Interviewer: The target is a DUF1795 domain-containing protein from Bacteroidota: MKNTLLLFLLSVLVSPAWSQNDSTAYLATDMRFDSLESTNRYIHPSGLSLRYPPVWTRDMRVSNNELVVYLRKNDPGDPYKFRELLTVTAETVADTNATLQQLTDLYTTMTEKTWEQYDIFFEVLAVHQLAVNGIPVVVVRARLPKLSQEKLIFIFARKQEVFTMEYTASDITFLRFTNDIWKVANSMAFLER

The starting minibinder is: DEEEKEILREIYKDLKDASKDMVEYTEEVKASGKADDEFVKVLEEFAEILEKTVEDVKKKLKQ

Co-folded model of the target and the binder:
Amino acid sequence: MKNTLLLFLLSVLVSPAWSQNDSTAYLATDMRFDSLESTNRYIHPSGLSLRYPPVWTRDMRVSNNELVVYLRKNDPGDPYKFRELLTVTAETVADTNATLQQLTDLYTTMTEKTWEQYDIFFEVLAVHQLAVNGIPVVVVRARLPKLSQEKLIFIFARKQEVFTMEYTASDITFLRFTNDIWKVANSMAFLER
Amino acid sequence: DEEEKEILREIYKDLKDASKDMVEYTEEVKASGKADDEFVKVLEEFAEILEKTVEDVKKKLKQ
């Protein structure tokens, strides 16, 4: 369990947009999520299905066991702009008796400890227990003030797998895309297989 | 300064659009009659945060 959550946390540390730069040229308008009917579909081997805007860029170098999607185009001329990121990862849970609340408590504890090793405060702003399309989900809103980043994190489970969907953005752009992230979350379903 | 004001204007436009979209989506989810109550409450919370943030940026633009 703890080692599994640590693997989730390590994926956060590889963000290419942590630059010390605050270039304003790259706050220009990007494509927005206009309609679920005109979307790309991601299907995880477990049968998890979700939809995201086709104008977002999926990293096709990543296997189907994970989703990595950038919400804005990469601009090679400005390496300082943070590209908002949506990831989906899954881990097999050894203890099938763990509740979503227990998994969330473990997640926040391990995440806080991991960031503390880098002298970075991981601040949990809210935890919500809700359902999306009948799927029980724990939603964690968090921020990393030292990095000027905010996160919206969805934790949910099916059978022996725990899924983490994580949206990360700068504090400047976080609210710009949150509605789109909620639409992605509301598109989630488990396909029978 | 002038560059900061230009940035703030772009942020204001983006957030204002996002706020409108959030309100519209929240109403759509509510109108479905099938959404979880906590899901609706969280959407309404984000809509309020967006509206407040839009007002805060607008205030800074007037200074």

Designer: All structures and binding effects here are computed, not measured, and may be mistaken.

Interviewer: The first trial is A18V, in the binder's first helix, where Ala18 rests against the target's Arg176. Is it predicted to be good or bad for binding?

Designer: Very bad. No reliable bound arrangement emerges, perhaps because branched valine needs more room than this spot allows. The starting design remains the parent sequence, on which the next edits are made.

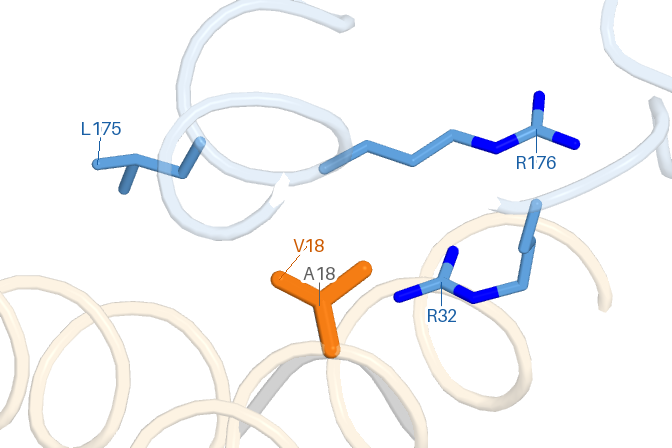
A18V, with the old side chain in gray, the new one in orange, and target residues Arg32, Leu175 and Arg176 in blue. In every panel, a dashed line is a polar contact in that particular model; only those that persist from model to model count as bonds in the text.

Interviewer: Next come Y25W and F46Y. Binder Tyr25 touches the target's Asn179, Trp182 and Lys183 and hydrogen-bonds to Asn186. On the binder's second helix, Phe46 meets target Arg141, Leu152, Thr178 and Trp182. Your verdict: tighter, looser or the same?

Designer: Tighter, as modelled, and both edits enter the parent sequence. Trp25 lies against target Trp182, Lys183 and Asn186, without the hydrogen bond, while Tyr46 adds target His128. Binder Asp21 gains a salt bridge to target Lys183, though it also nears the like-charged Asp180. The broader tryptophan ring may cover the target helix better, but this trial cannot separate the edits.

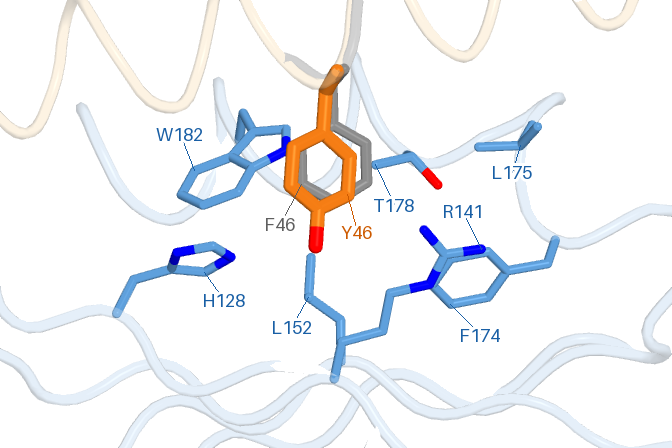
F46Y among target residues including His128, Arg141, Leu152 and Trp182.

Interviewer: Glu10, in the binder's first helix, has no steady contact with the target. Does E10Y improve affinity?

Designer: Yes, predicted affinity improves, and the edit is kept. Tyr10 hydrogen-bonds to target Asp75 and leans on Asp78 and Pro79. Binder Glu4, Glu6 and Ile7 also gain contacts, while Tyr46 loses target Leu152 and Thr178. Tyrosine probably suits this acidic loop because it replaces a negative charge with a ring and a hydrogen-bond donor.

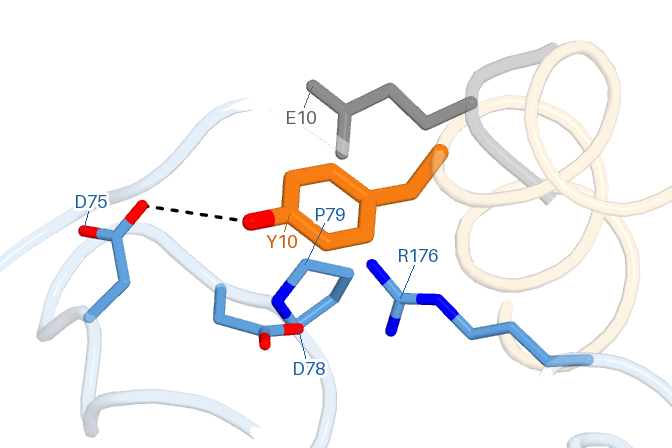
E10Y with target Asp75, Asp78, Pro79 and Arg176.

Interviewer: Asp36, in the binder's loop, touches target Ala131 and hydrogen-bonds to its backbone. Binder Leu50, in the second helix, contacts target Leu175. Do D36F and L50F together leave binding unchanged?

Designer: No, predicted binding falls sharply, with no dependable placement for the binder, so the parent sequence stays. Phenylalanine cannot supply the aspartate's hydrogen bond, and at position 50 it may be too bulky. Either could matter.

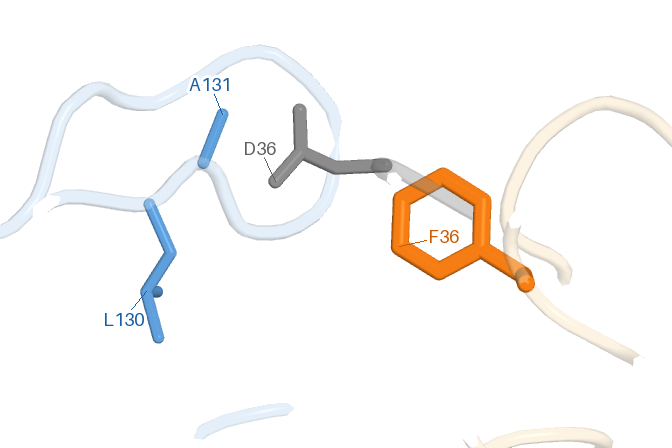
D36F beside target Leu130 and Ala131.

Interviewer: Binder Asp14 has a salt bridge to target Arg176 and a backbone hydrogen bond to Arg32. Binder Tyr46 sits against target Arg141 and Trp182. Do D14Y and Y46L improve complementarity?

Designer: No, modelled binding worsens greatly, and both are dropped. No convincing complex forms. Losing the charge pair, shrinking the aromatic surface at position 46, or both could be responsible.

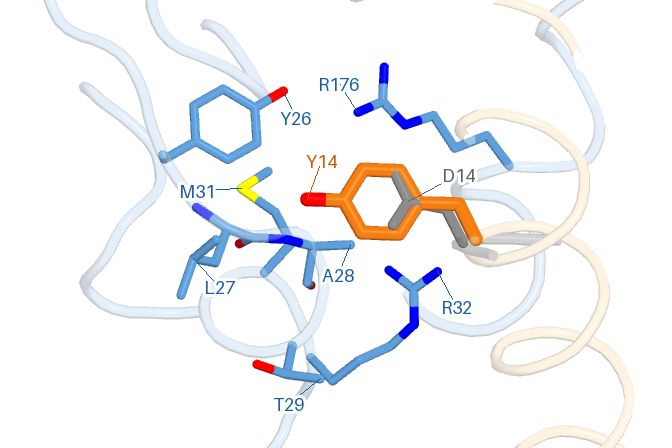
D14Y with target residues including Leu27, Arg32 and Arg176.

Interviewer: In the binder's first helix, Ile7 touches target Pro79, Tyr80 and Ile172, and Leu15 touches target Leu175 and Arg176. Tighter or looser after I7E and L15Q?

Designer: Looser, by prediction, so neither is kept. Glu7 only grazes target Tyr80, and Gln15 hydrogen-bonds to the backbone of target Ile172. Binder Glu4, Glu6 and Ile11 lose contacts, although Tyr46 gains some. The new polar bonds apparently do not repay the lost hydrophobic packing.

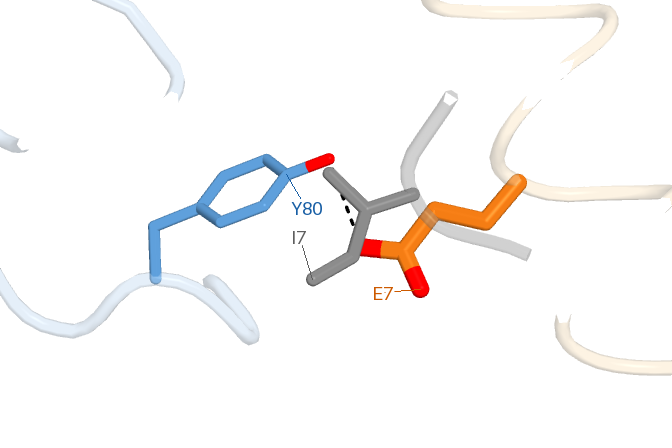
I7E near target Tyr80.

Interviewer: Y46F restores the binder's original phenylalanine where tyrosine meets target Arg141 and Trp182. Good or bad for binding?

Designer: Neither, in the prediction, and the parent sequence keeps tyrosine. Phe46 contacts target Leu152, Thr178 and Trp182, so the hydroxyl seems dispensable. That suggests Y25W mattered more in the earlier pair, although Tyr10 has since changed the background.

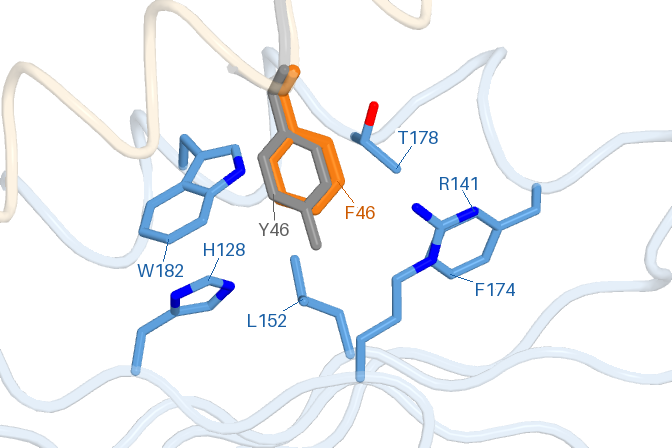
Y46F amid target residues including Arg141, Leu152, Thr178 and Trp182.

Interviewer: L50A shortens the binder leucine that touches target Leu175. What is the verdict: tighter, looser or the same?

Designer: About the same predicted binding, so leucine stays. Ala50 hardly reaches Leu175, while binder Ile11 picks up target Ile172 and binder Tyr46 hydrogen-bonds to target His128. Either those gains compensate or the leucine contributes little.

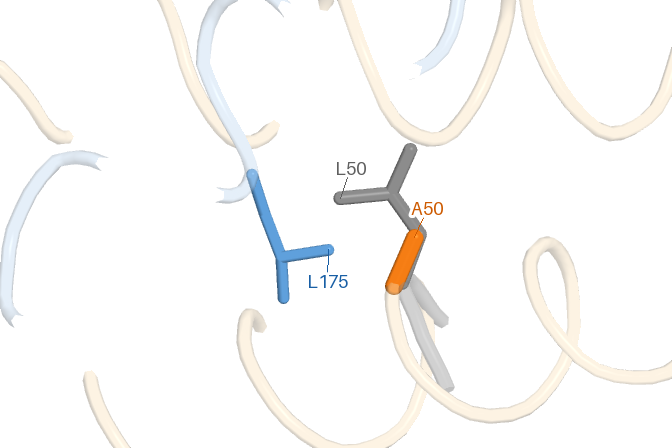
L50A opposite target Leu175.

Interviewer: Thr53, further along the binder's second helix, also contacts target Leu175. Can you tell me whether T53V improves affinity?

Designer: No, expected affinity drops steeply, and the edit is discarded. The binder has no well-defined position on the target. Valine is nearly threonine's size, so the hydroxyl may matter, but the contacts do not explain so large a loss.

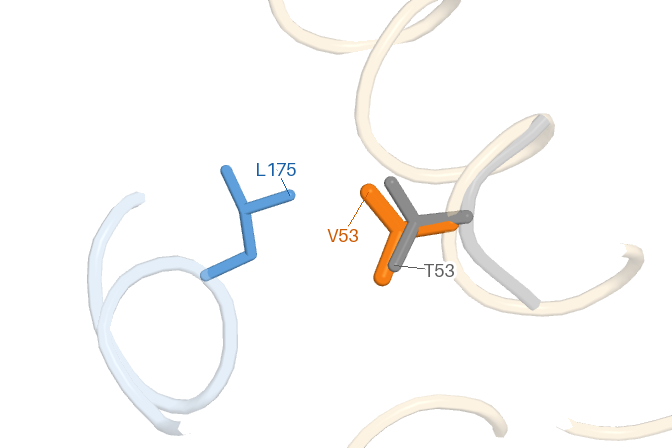
T53V next to target Leu175.

Interviewer: A35N changes a binder loop residue with no steady target contact, and comes with Y46F, at the ring touching target Arg141 and Trp182. Does the pair leave binding unchanged?

Designer: Yes, computed binding is essentially unchanged, and the parent sequence stands. Asn35 finds no lasting partner, and Phe46 again meets target Leu152, Thr178 and Trp182. Position 35 probably lies outside the working interface.

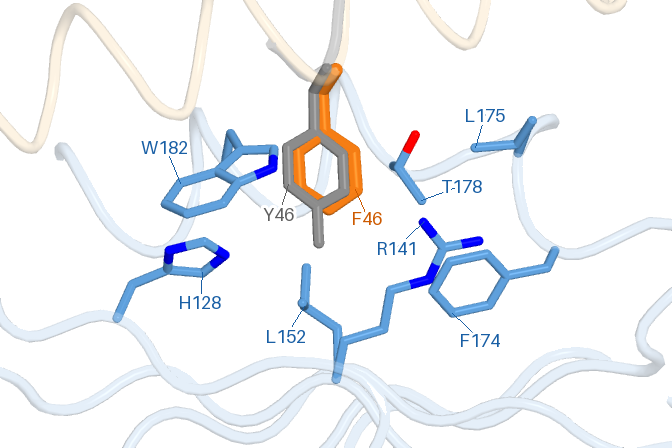
Y46F with target residues including His128, Leu152, Leu175 and Trp182.

Interviewer: Early in the binder's first helix, Glu6 touches target Pro79 and Leu8 touches target Ile172. Do E6L and L8M improve the fit?

Designer: No, predicted binding is far worse, and neither is retained. The binder sits differently, with Leu6 against target Glu91, Val93, Leu103 and Val162, and Met8 against target Met110. The added hydrophobic surface may favor a competing patch, though neither edit is isolated here.

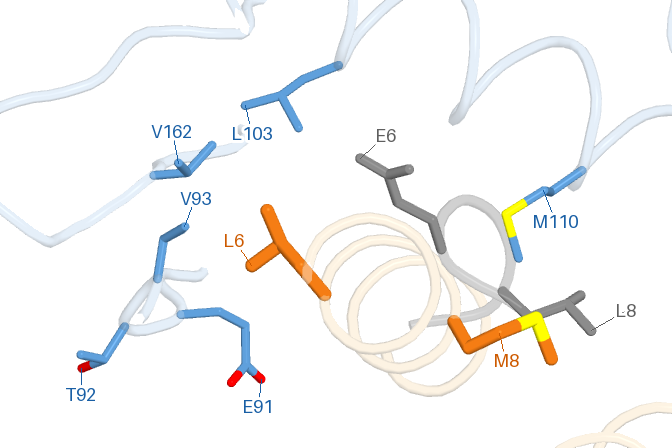
E6L and L8M with target residues including Val93, Leu103, Met110 and Val162.

Interviewer: Binder Met22 rests on target Asn179, and binder Trp25 on target Trp182, Lys183 and Asn186. Tighter or looser after M22Q and W25E?

Designer: Much looser in the model, so both are dropped. The binder shifts position, with Gln22 hydrogen-bonding to target Asn179 and Glu25 just brushing target Met31 and Lys183. Losing the large ring is a plausible cause, but the methionine edit may contribute.

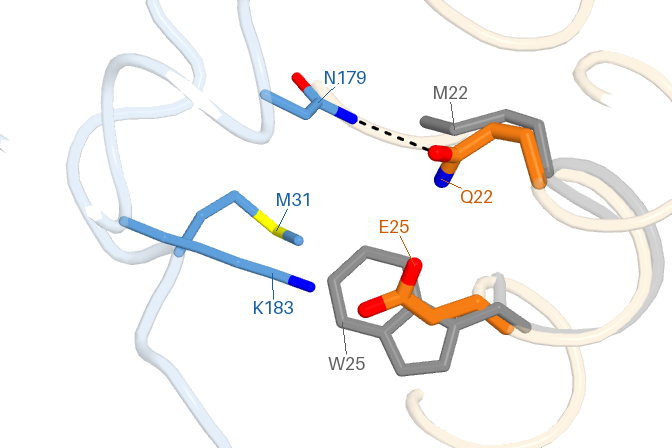
W25E and M22Q with target Met31, Asn179 and Lys183.

Interviewer: E6R reverses the charge of the binder glutamate beside target Pro79. Good or bad?

Designer: Very bad for predicted binding, with no trustworthy complex, so Glu6 stays. The proline contact does not explain this, particularly as that target loop is acidic. Glutamate may stabilize the start of the binder's helix, which would also fit the loss in the trial containing E6L.

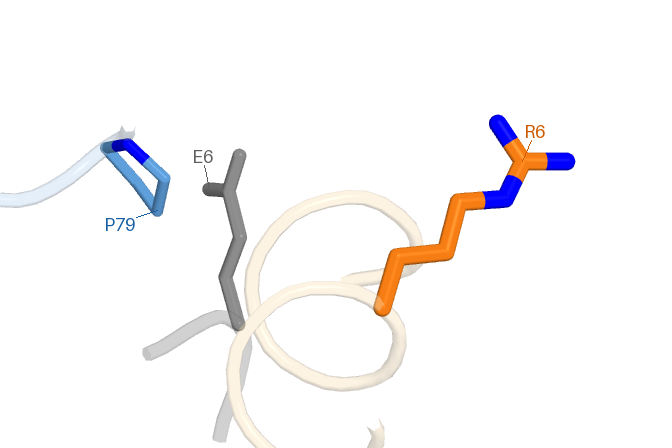
E6R beside target Pro79.

Interviewer: L50I reshapes the binder side chain lying against target Leu175. Your verdict: tighter, looser or the same?

Designer: About the same, as computed, and the parent sequence holds. Ile50 keeps that contact, and binder Tyr46 regains target Thr178. With alanine also tolerated, this position seems undemanding among aliphatic residues.

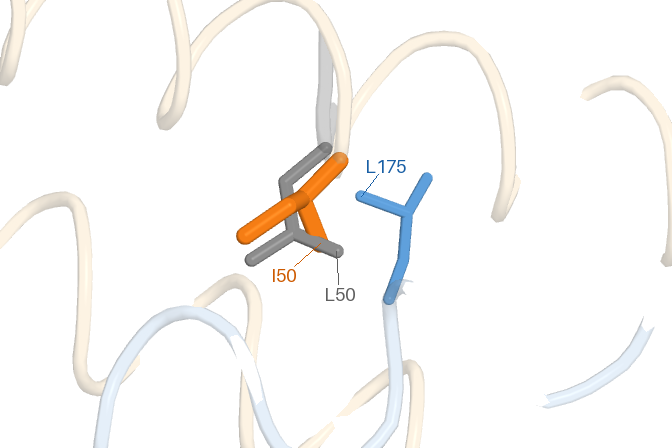
L50I alongside target Leu175.

Interviewer: Its neighbor in the binder, Ile49, also touches target Leu175. Does I49K improve affinity?

Designer: No, predicted affinity drops heavily, and isoleucine remains. No credible bound position appears. A charged lysine is probably a poor substitute for a nonpolar surface against leucine, and the target's nearby Arg141 could repel it.

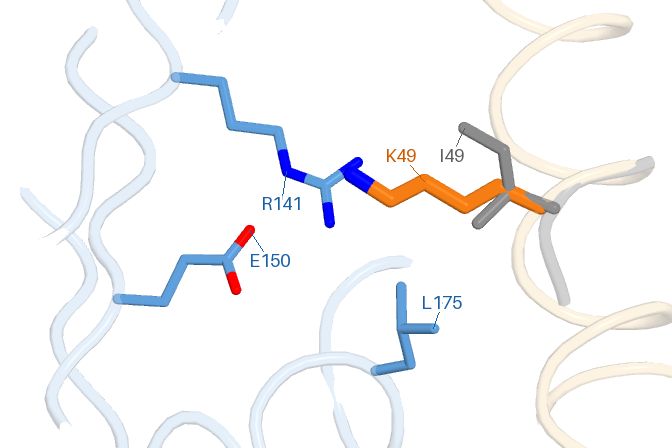
I49K with target Arg141, Glu150 and Leu175.

Interviewer: W25F shrinks the binder ring covering target Trp182, Lys183 and Asn186. It comes with A35N, at the loop alanine lacking steady contacts. Is binding unchanged?

Designer: Yes, roughly unchanged in the prediction, and neither is adopted. Phe25 keeps the same partners, while Asn35 skims target Asn133 and Asn186. Since A35N also appears in an earlier neutral pair, a smaller aromatic ring seems sufficient at position 25, so ring size alone is unlikely to explain the earlier gain.

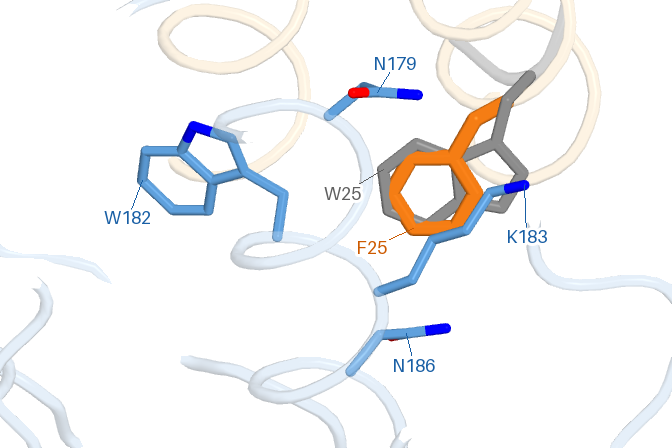
W25F with target Asn179, Trp182, Lys183 and Asn186.

Interviewer: D36F, by itself, replaces the binder aspartate that touches target Ala131 and bonds to its backbone. Does it improve complementarity?

Designer: No, modelled binding worsens, so aspartate stays. Phe36 still touches Ala131, but the hydrogen bond is gone. Binder Phe39 loses target Leu130, and binder Ile7 loses target Pro79, suggesting that the bond helps seat the binder. The loss is larger when L50F is included, so that edit probably does harm of its own.

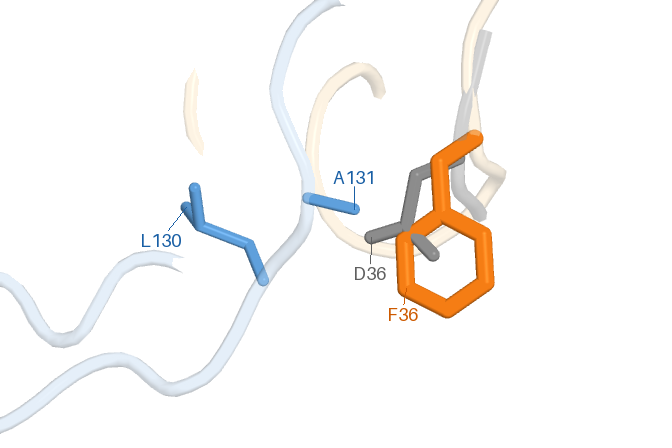
D36F with target Leu130 and Ala131.

Interviewer: Which design is best overall?

Designer: The one carrying E10Y, Y25W and F46Y, which has a confidently modelled interface and is predicted to bind far better than the start: DEEEKEILRYIYKDLKDASKDMVEWTEEVKASGKADDEFVKVLEEYAEILEKTVEDVKKKLKQ

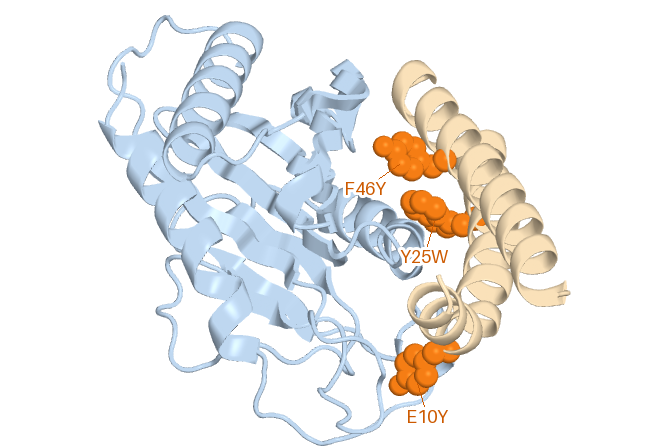
The whole complex, with the target in pale blue, the binder in pale orange, and the E10Y, Y25W and F46Y side chains as orange spheres.

Interviewer: What does this target want from a binder?

Designer: The predictions favor aromatic rings around the target's Trp182: tryptophan or phenylalanine at binder position 25, and tyrosine or phenylalanine at 46. Binder Phe39, Val42 and Leu43 complete that patch, though no trial tests them. They also favor tyrosine at binder position 10, facing the target loop from Asp75 to Pro79.

Around the target's Ile172 and Leu175, they favor nonpolar residues at binder positions 7, 15 and 49, with the first two tested only together. The polar binder residues to preserve are Asp36, bonded to the target backbone, and probably Asp14, paired with target Arg176. Binder Glu6 and Thr53 also appear important, for less clear reasons.

Binder position 35 tolerates asparagine, and position 50 accepts alanine or isoleucine. The predictions argue against valine at 18, probably against phenylalanine at 50, and against replacing nonpolar contacts with charged or polar side chains, even when a new hydrogen bond results.